Mutating a minibinder against a Pseudomonas AAA domain-containing protein

Target, an AAA domain-containing protein from Pseudomonas: MQMNVIRGERATGKTTKLRELAQAAGLAEEEIIHADFFEDDEIEMLVRNRLAKGAKVVCINDCYEATVTHLTRADSSFPADVIIHAVVRA

Starting binder: MRRNRRISRERLEEVIRRAAERLRRRGLSINEFIERLRQVIDQAFEAQGGSISNEDFREALRAVLSQ

All structures and binding effects here were computed, not measured.

1. With Ala44Val, the binder was predicted to grip the target worse than the starting design. Both side chains rested against target Phe38 from the binder's second helix. The branched valine found no new partner and may have crowded a spot that suited a methyl group. Ala44 stayed.

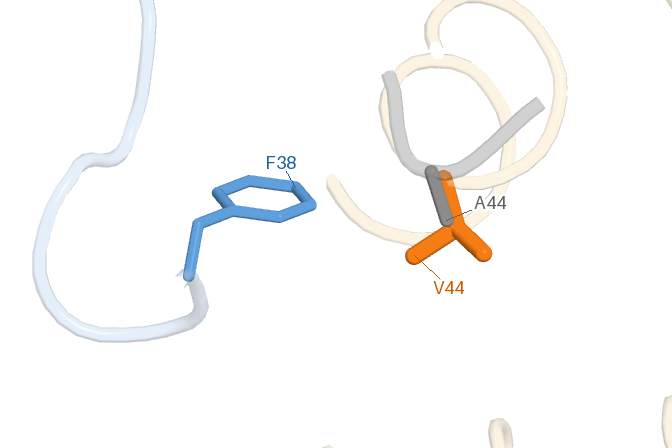
Ala44Val beside target Phe38, with the old side chain gray, the new one orange and the target blue. In every panel, a dashed line is a polar contact in that particular model; only those that persist from model to model count as bonds in the text.

2. Computationally, the binder carrying Gln39Glu/Gly50Gln bound more favorably than the starting design, and it became the working design. In helix 2, Glu39 kept the glutamine's contact with target Glu30 and its hydrogen bond to target His34. Loop position 50 had no lasting target contact before or after. A carboxylate might accept the histidine's hydrogen bond better, but neither mutation was tested alone.

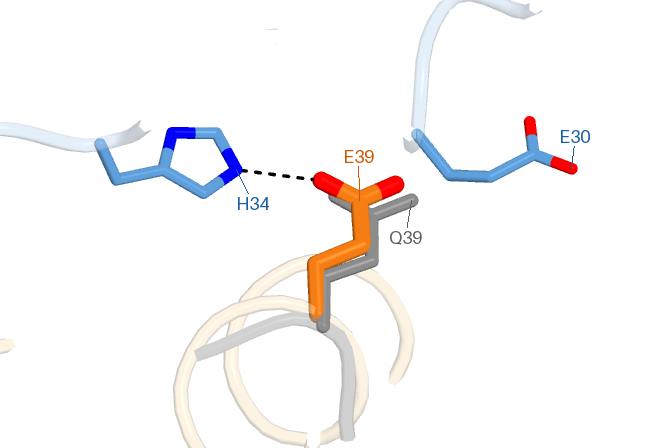
Gln39Glu with target Glu30 and His34.

3. For the Arg22Lys/Arg36Thr variant, binding was expected to be stronger than the working design's, and both mutations were kept. In helix 1, Lys22 preserved the hydrogen bond to the backbone of target Asp36 and the contact with target Phe37. In helix 2, Arg36 had leaned on target His34 while lying near target Arg19, whereas Thr36 only grazed the histidine. Relief of repulsion between the arginines was a plausible reason, though the pairing left the credit unassigned.

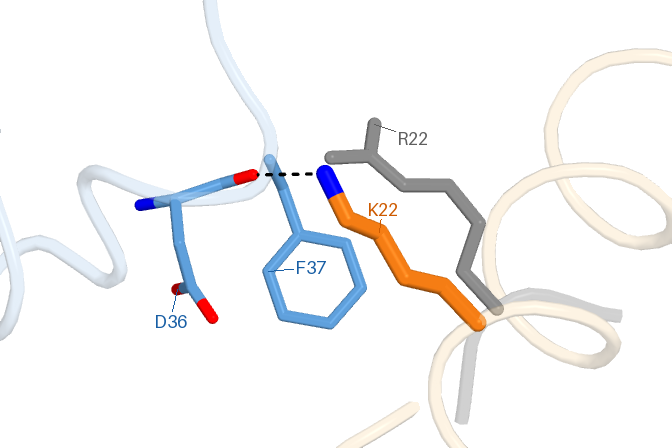
Arg22Lys with target Asp36 and Phe37.

4. Glu39Ala/Glu46Arg left the design a far weaker predicted binder and was dropped. Binder Glu46, in helix 2, had touched target Leu46, formed a salt bridge with target Arg50 and hydrogen-bonded through its backbone to target Asn49. The variant could not be placed reliably on the target. Arginine presumably repelled Arg50, while alanine could not supply Glu39's hydrogen bond to target His34.

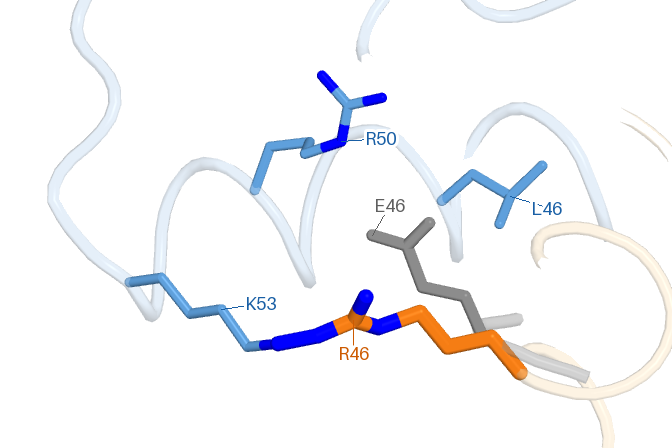
Glu46Arg with target Leu46, Arg50 and Lys53.

5. As I read the prediction, Glu46Leu was a large loss for binding, so the glutamate stayed. Again, no trustworthy bound arrangement emerged. Leucine could in principle pack against target Leu46 but could not pair with target Arg50. This single mutation suggested that binder position 46 needed its negative charge.

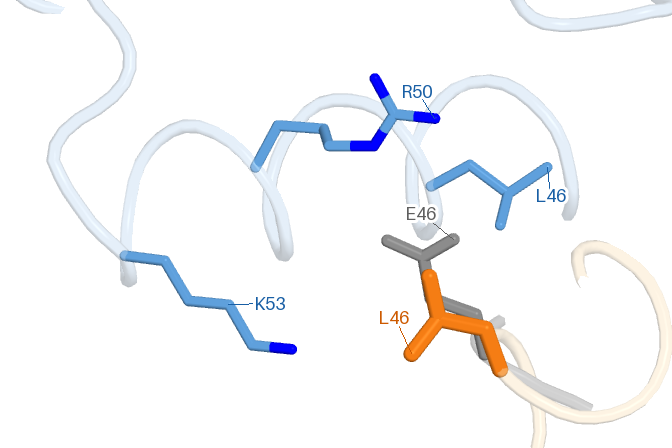
Glu46Leu with target Leu46, Arg50 and Lys53.

6. The Leu23Ile/Arg26Glu change hurt modelled binding badly and was discarded. Both original helix 1 residues had lain against target Phe37, and Arg26 had formed a salt bridge with target Asp36. Neither replacement held a target contact. Binder Lys22 traded its hydrogen bond to the Asp36 backbone for a salt bridge to that residue and came near the positive target Arg89, while binder Arg11 paired with target Glu42. These new pairings apparently could not offset the charge reversal and lost packing.

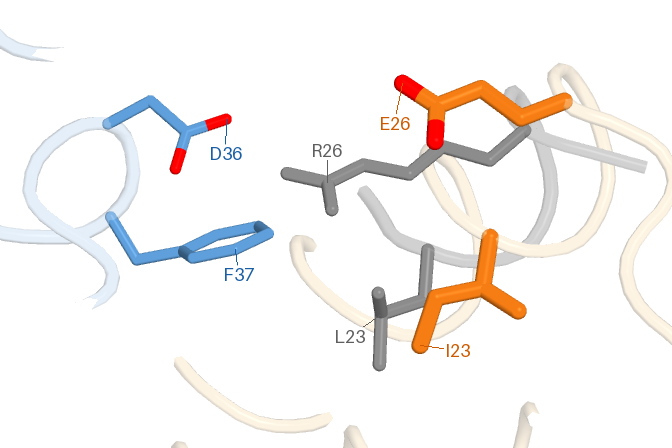
Leu23Ile/Arg26Glu with target Asp36 and Phe37.

7. With Ala47Val, the binder gripped the target better in the prediction, and the mutation was carried forward. Alanine at this helix 2 position had touched only target Leu46, whereas valine also reached target Met45. Covering more of that nonpolar helical surface seemed to outweigh the loss of the hydrogen bond from binder Glu46's backbone to target Asn49.

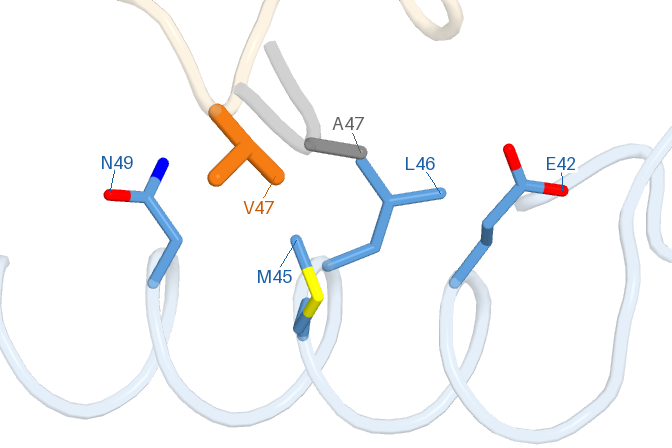
Ala47Val with target Glu42, Met45, Leu46 and Asn49.

8. Computationally, the binder carrying Arg5Pro/Glu32Asp bound comparably to the working design, which stayed unchanged. Binder positions 5, in a loop, and 32, in helix 2, made no persistent target contact in either form. That probably explained why a rigid proline and a shorter acid were tolerated.

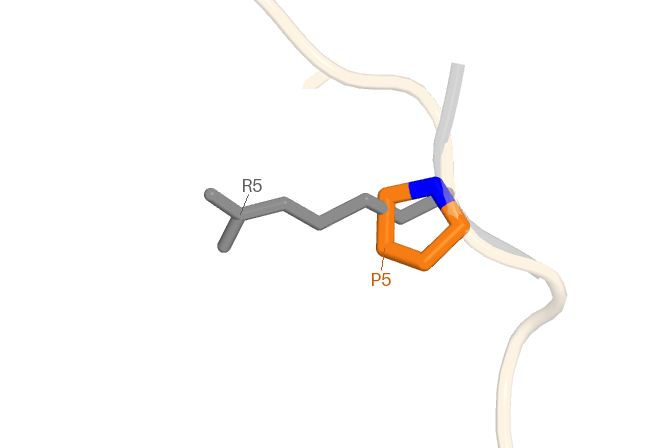
Arg5Pro, with no target residue near enough to draw.

9. For the Ser29Gly/Val47Leu variant, expected binding was on par with the working design's, and the pair was not adopted. Loop position 29 stayed out of the interface. Leu47 kept target Met45 and Leu46 and added target Phe38 and Glu42, but binder Gln43 lost its hydrogen bond to the backbone of target Glu30. The broader packing and the lost bond may have cancelled out.

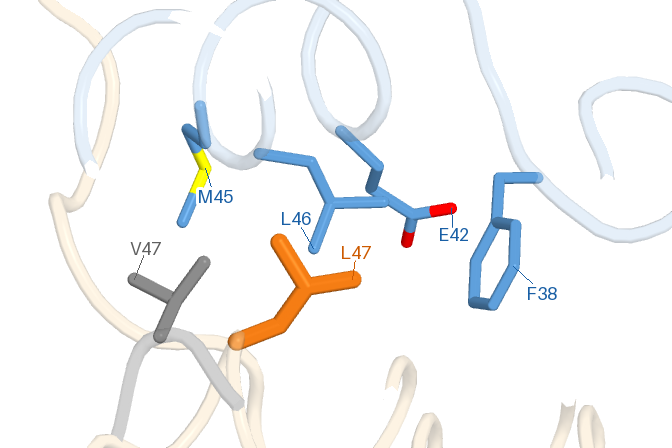
Val47Leu with target Phe38, Glu42, Met45 and Leu46.

10. Arg26Lys/Glu46Arg made for a much weaker binder in the model, and neither mutation was kept. Lys26 retained target Asp36 and Phe37 and added a salt bridge to target Asp62, although it sat near target Arg89. Arg46 still touched target Leu46 but lost the bridge to Arg50 and approached the target's positive Lys53. Elsewhere, binder Val47 reached target Glu42, and binder Gln43 released the backbone of target Glu30. Given trial 5, losing the acid at 46 was the likelier cause.

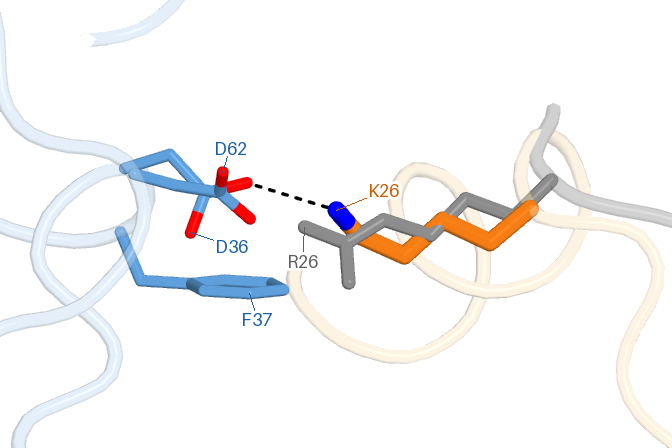
Arg26Lys with target Asp36, Phe37 and Asp62.

11. I read Gln43Asn/Glu46Tyr as a heavy loss for predicted binding, and the working design stood. From helix 2, Gln43 had hydrogen-bonded to the backbone of target Glu30, Ile32 and His34 while nestling against target Ile33 and Phe38. The variant's placement was too uncertain to assign contacts. Asparagine may have been too short to reach that backbone, but tyrosine also removed the charge that paired with target Arg50, which alone might have sufficed.

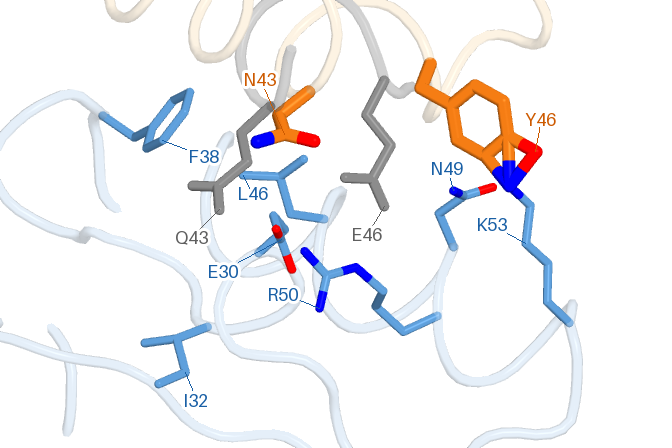
Gln43Asn/Glu46Tyr with target Glu30, Ile32, Phe38, Leu46, Asn49, Arg50 and Lys53.

12. The Ile41Val/Phe57Met change helped computed binding and entered the working design. Neither position 41 in helix 2 nor 57 in helix 3 engaged the target steadily, before or after. Nevertheless, binder Val47 gained target Phe38 and Glu42, and binder Glu46 recovered its backbone hydrogen bond to target Asn49. Binder Ala19 left target Phe37, and binder Lys22 lost its bond to the backbone of target Asp36. Repacking within the binder may have seated helix 2 better, an indirect effect attributable only to the pair.

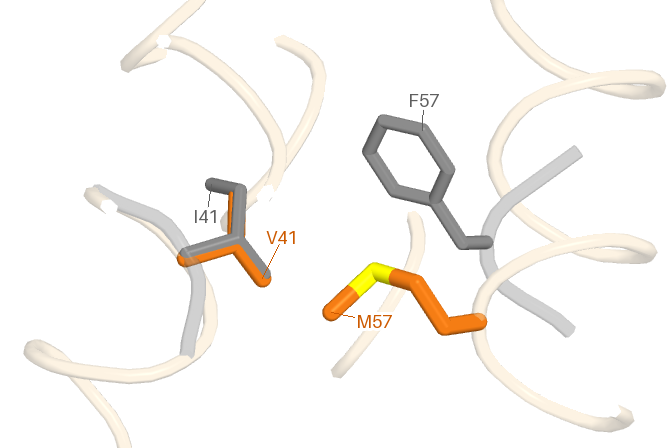
Ile41Val/Phe57Met, with no target residue within drawing range.

13. With Arg3Asn/Glu35Arg, the binder's predicted grip was about the same, and the pair was set aside. Loop position 3 and helix 2 position 35 had no stable target partners in either version. Even a charge reversal seemed to matter little there.

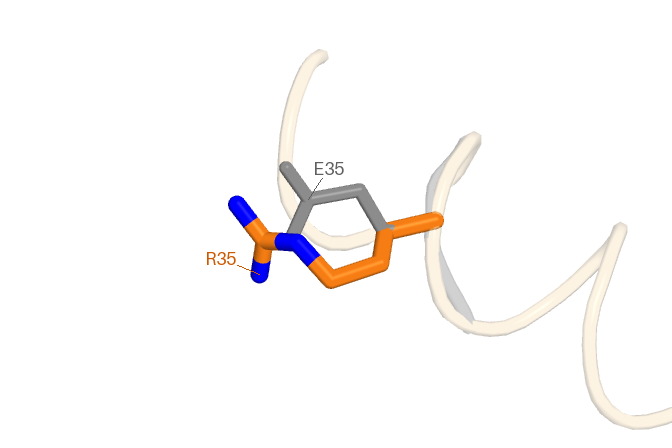
Glu35Arg, with no target residue close enough to show.

14. Computationally, the binder carrying Arg3Asn/Asn31Ala bound much like the working design and did not replace it. Alanine generally favors helices more than asparagine does, but position 31 in helix 2, like position 3, formed no lasting target contact with either residue.

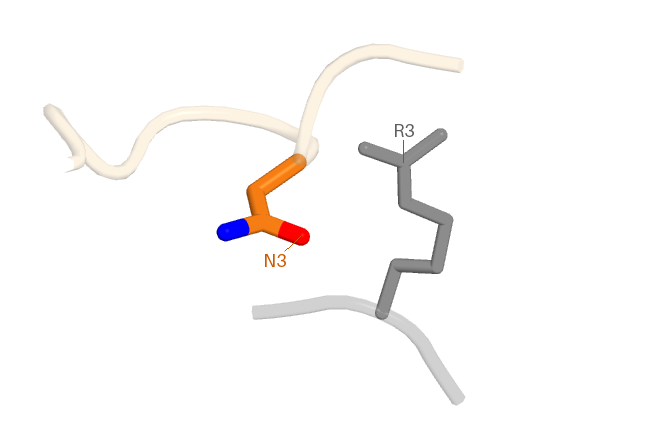
Arg3Asn, with the old binder overlaid on the new pose and no target residue near enough to draw.

15. For the Val40Met variant, binding was expected to be weaker than the working design's, so valine stayed. Both side chains met target His34 and Phe37 from helix 2, but the contacts of helix 1 shifted. Binder Leu23 and Arg26 lost Phe37, binder Arg18 and Ala19 picked it up, and binder Lys22 regained its bond to the backbone of target Asp36. The longer methionine probably disturbed a better arrangement around the aromatic ring.

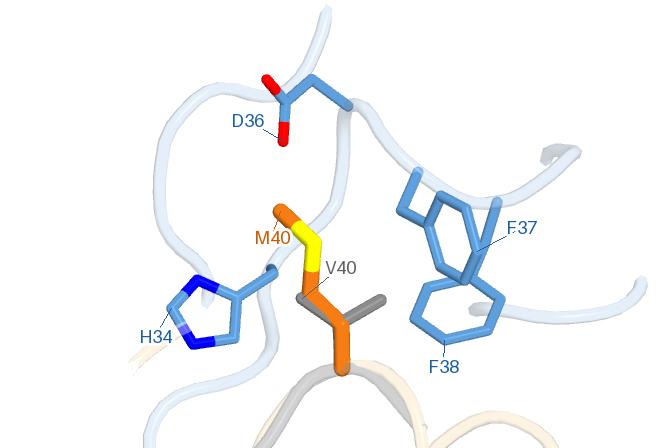
Val40Met with target His34, Asp36, Phe37 and Phe38.

16. The Glu13Leu/Arg38Ala change hurt predicted binding and was not kept. Neither position 13 in helix 1 nor 38 in helix 2 held a target contact before or after. Binder Val47 lost target Met45, and binder Glu46 bonded to target Asn49 through its side chain instead of its backbone. The effect appeared indirect, and the contacts did not clearly explain it.

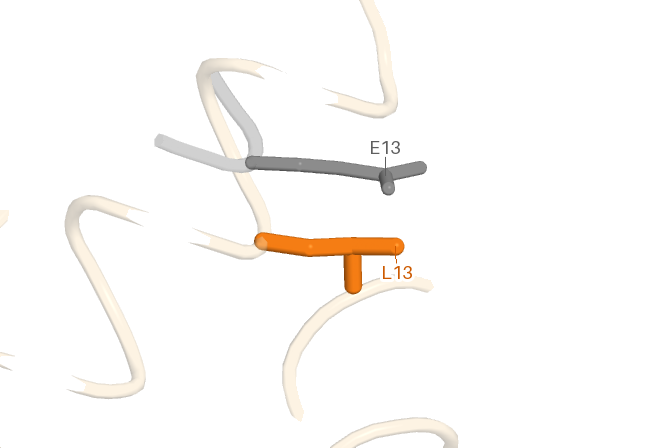
Glu13Leu, with no target residue within drawing range.

17. Asn4Arg/Ser51Arg left the design an equally good binder by prediction and was not adopted. Like the residues they replaced, both loop arginines lacked a regular target partner, so the added positive charge apparently went unused.

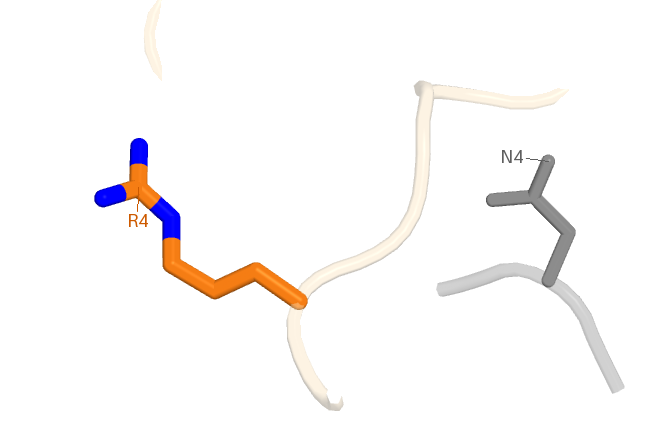
Asn4Arg, with the old binder superimposed on the new pose and no target residue close enough to show.

The best design came from trial 12 and was predicted to bind far better than the start, with a confidently modelled interface. It carried Arg22Lys/Arg36Thr/Gln39Glu/Ile41Val/Ala47Val/Gly50Gln/Phe57Met.

Final binder: MRRNRRISRERLEEVIRRAAEKLRRRGLSINEFIETLREVVDQAFEVQGQSISNEDMREALRAVLSQ

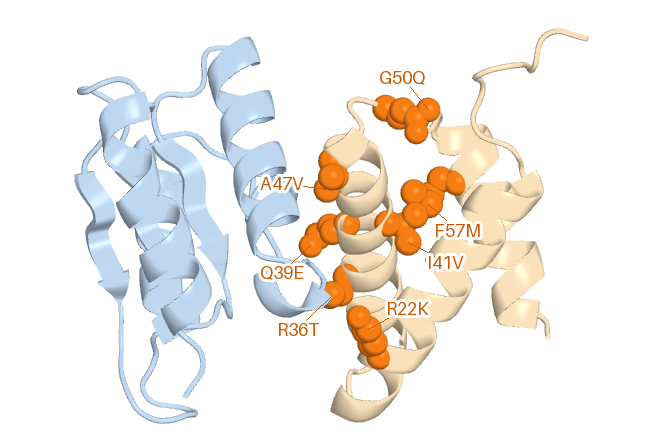
The final complex, with the target pale blue, the binder pale orange and side chains that differ from the start as orange spheres.

The predictions favored an interface carried mainly by binder helix 2. The clearest preference was for glutamate at 46, opposite target Arg50, since every variant lacking it fared far worse. Binder Gln43 bonded to the target backbone and Glu39 to target His34, although neither was varied alone. Nonpolar positions needed the appropriate size: alanine over valine at 44 against target Phe38, valine over methionine at 40 against target His34 and Phe37, and valine over alanine at 47 against target Met45 and Leu46, where leucine also appeared acceptable.

On binder helix 1, the predictions favored Lys22, Leu23 and Arg26 around target Phe37, with the positive charge at 26 meeting target Asp36, though this evidence came from paired mutations. They argued against extra bulk at binder positions 40 and 44 and, more tentatively, against facing like charges: an acid at 26 or an arginine at 36 or 46. Mutations outside the interface were often neutral, but some within the helices shifted predicted binding in either direction.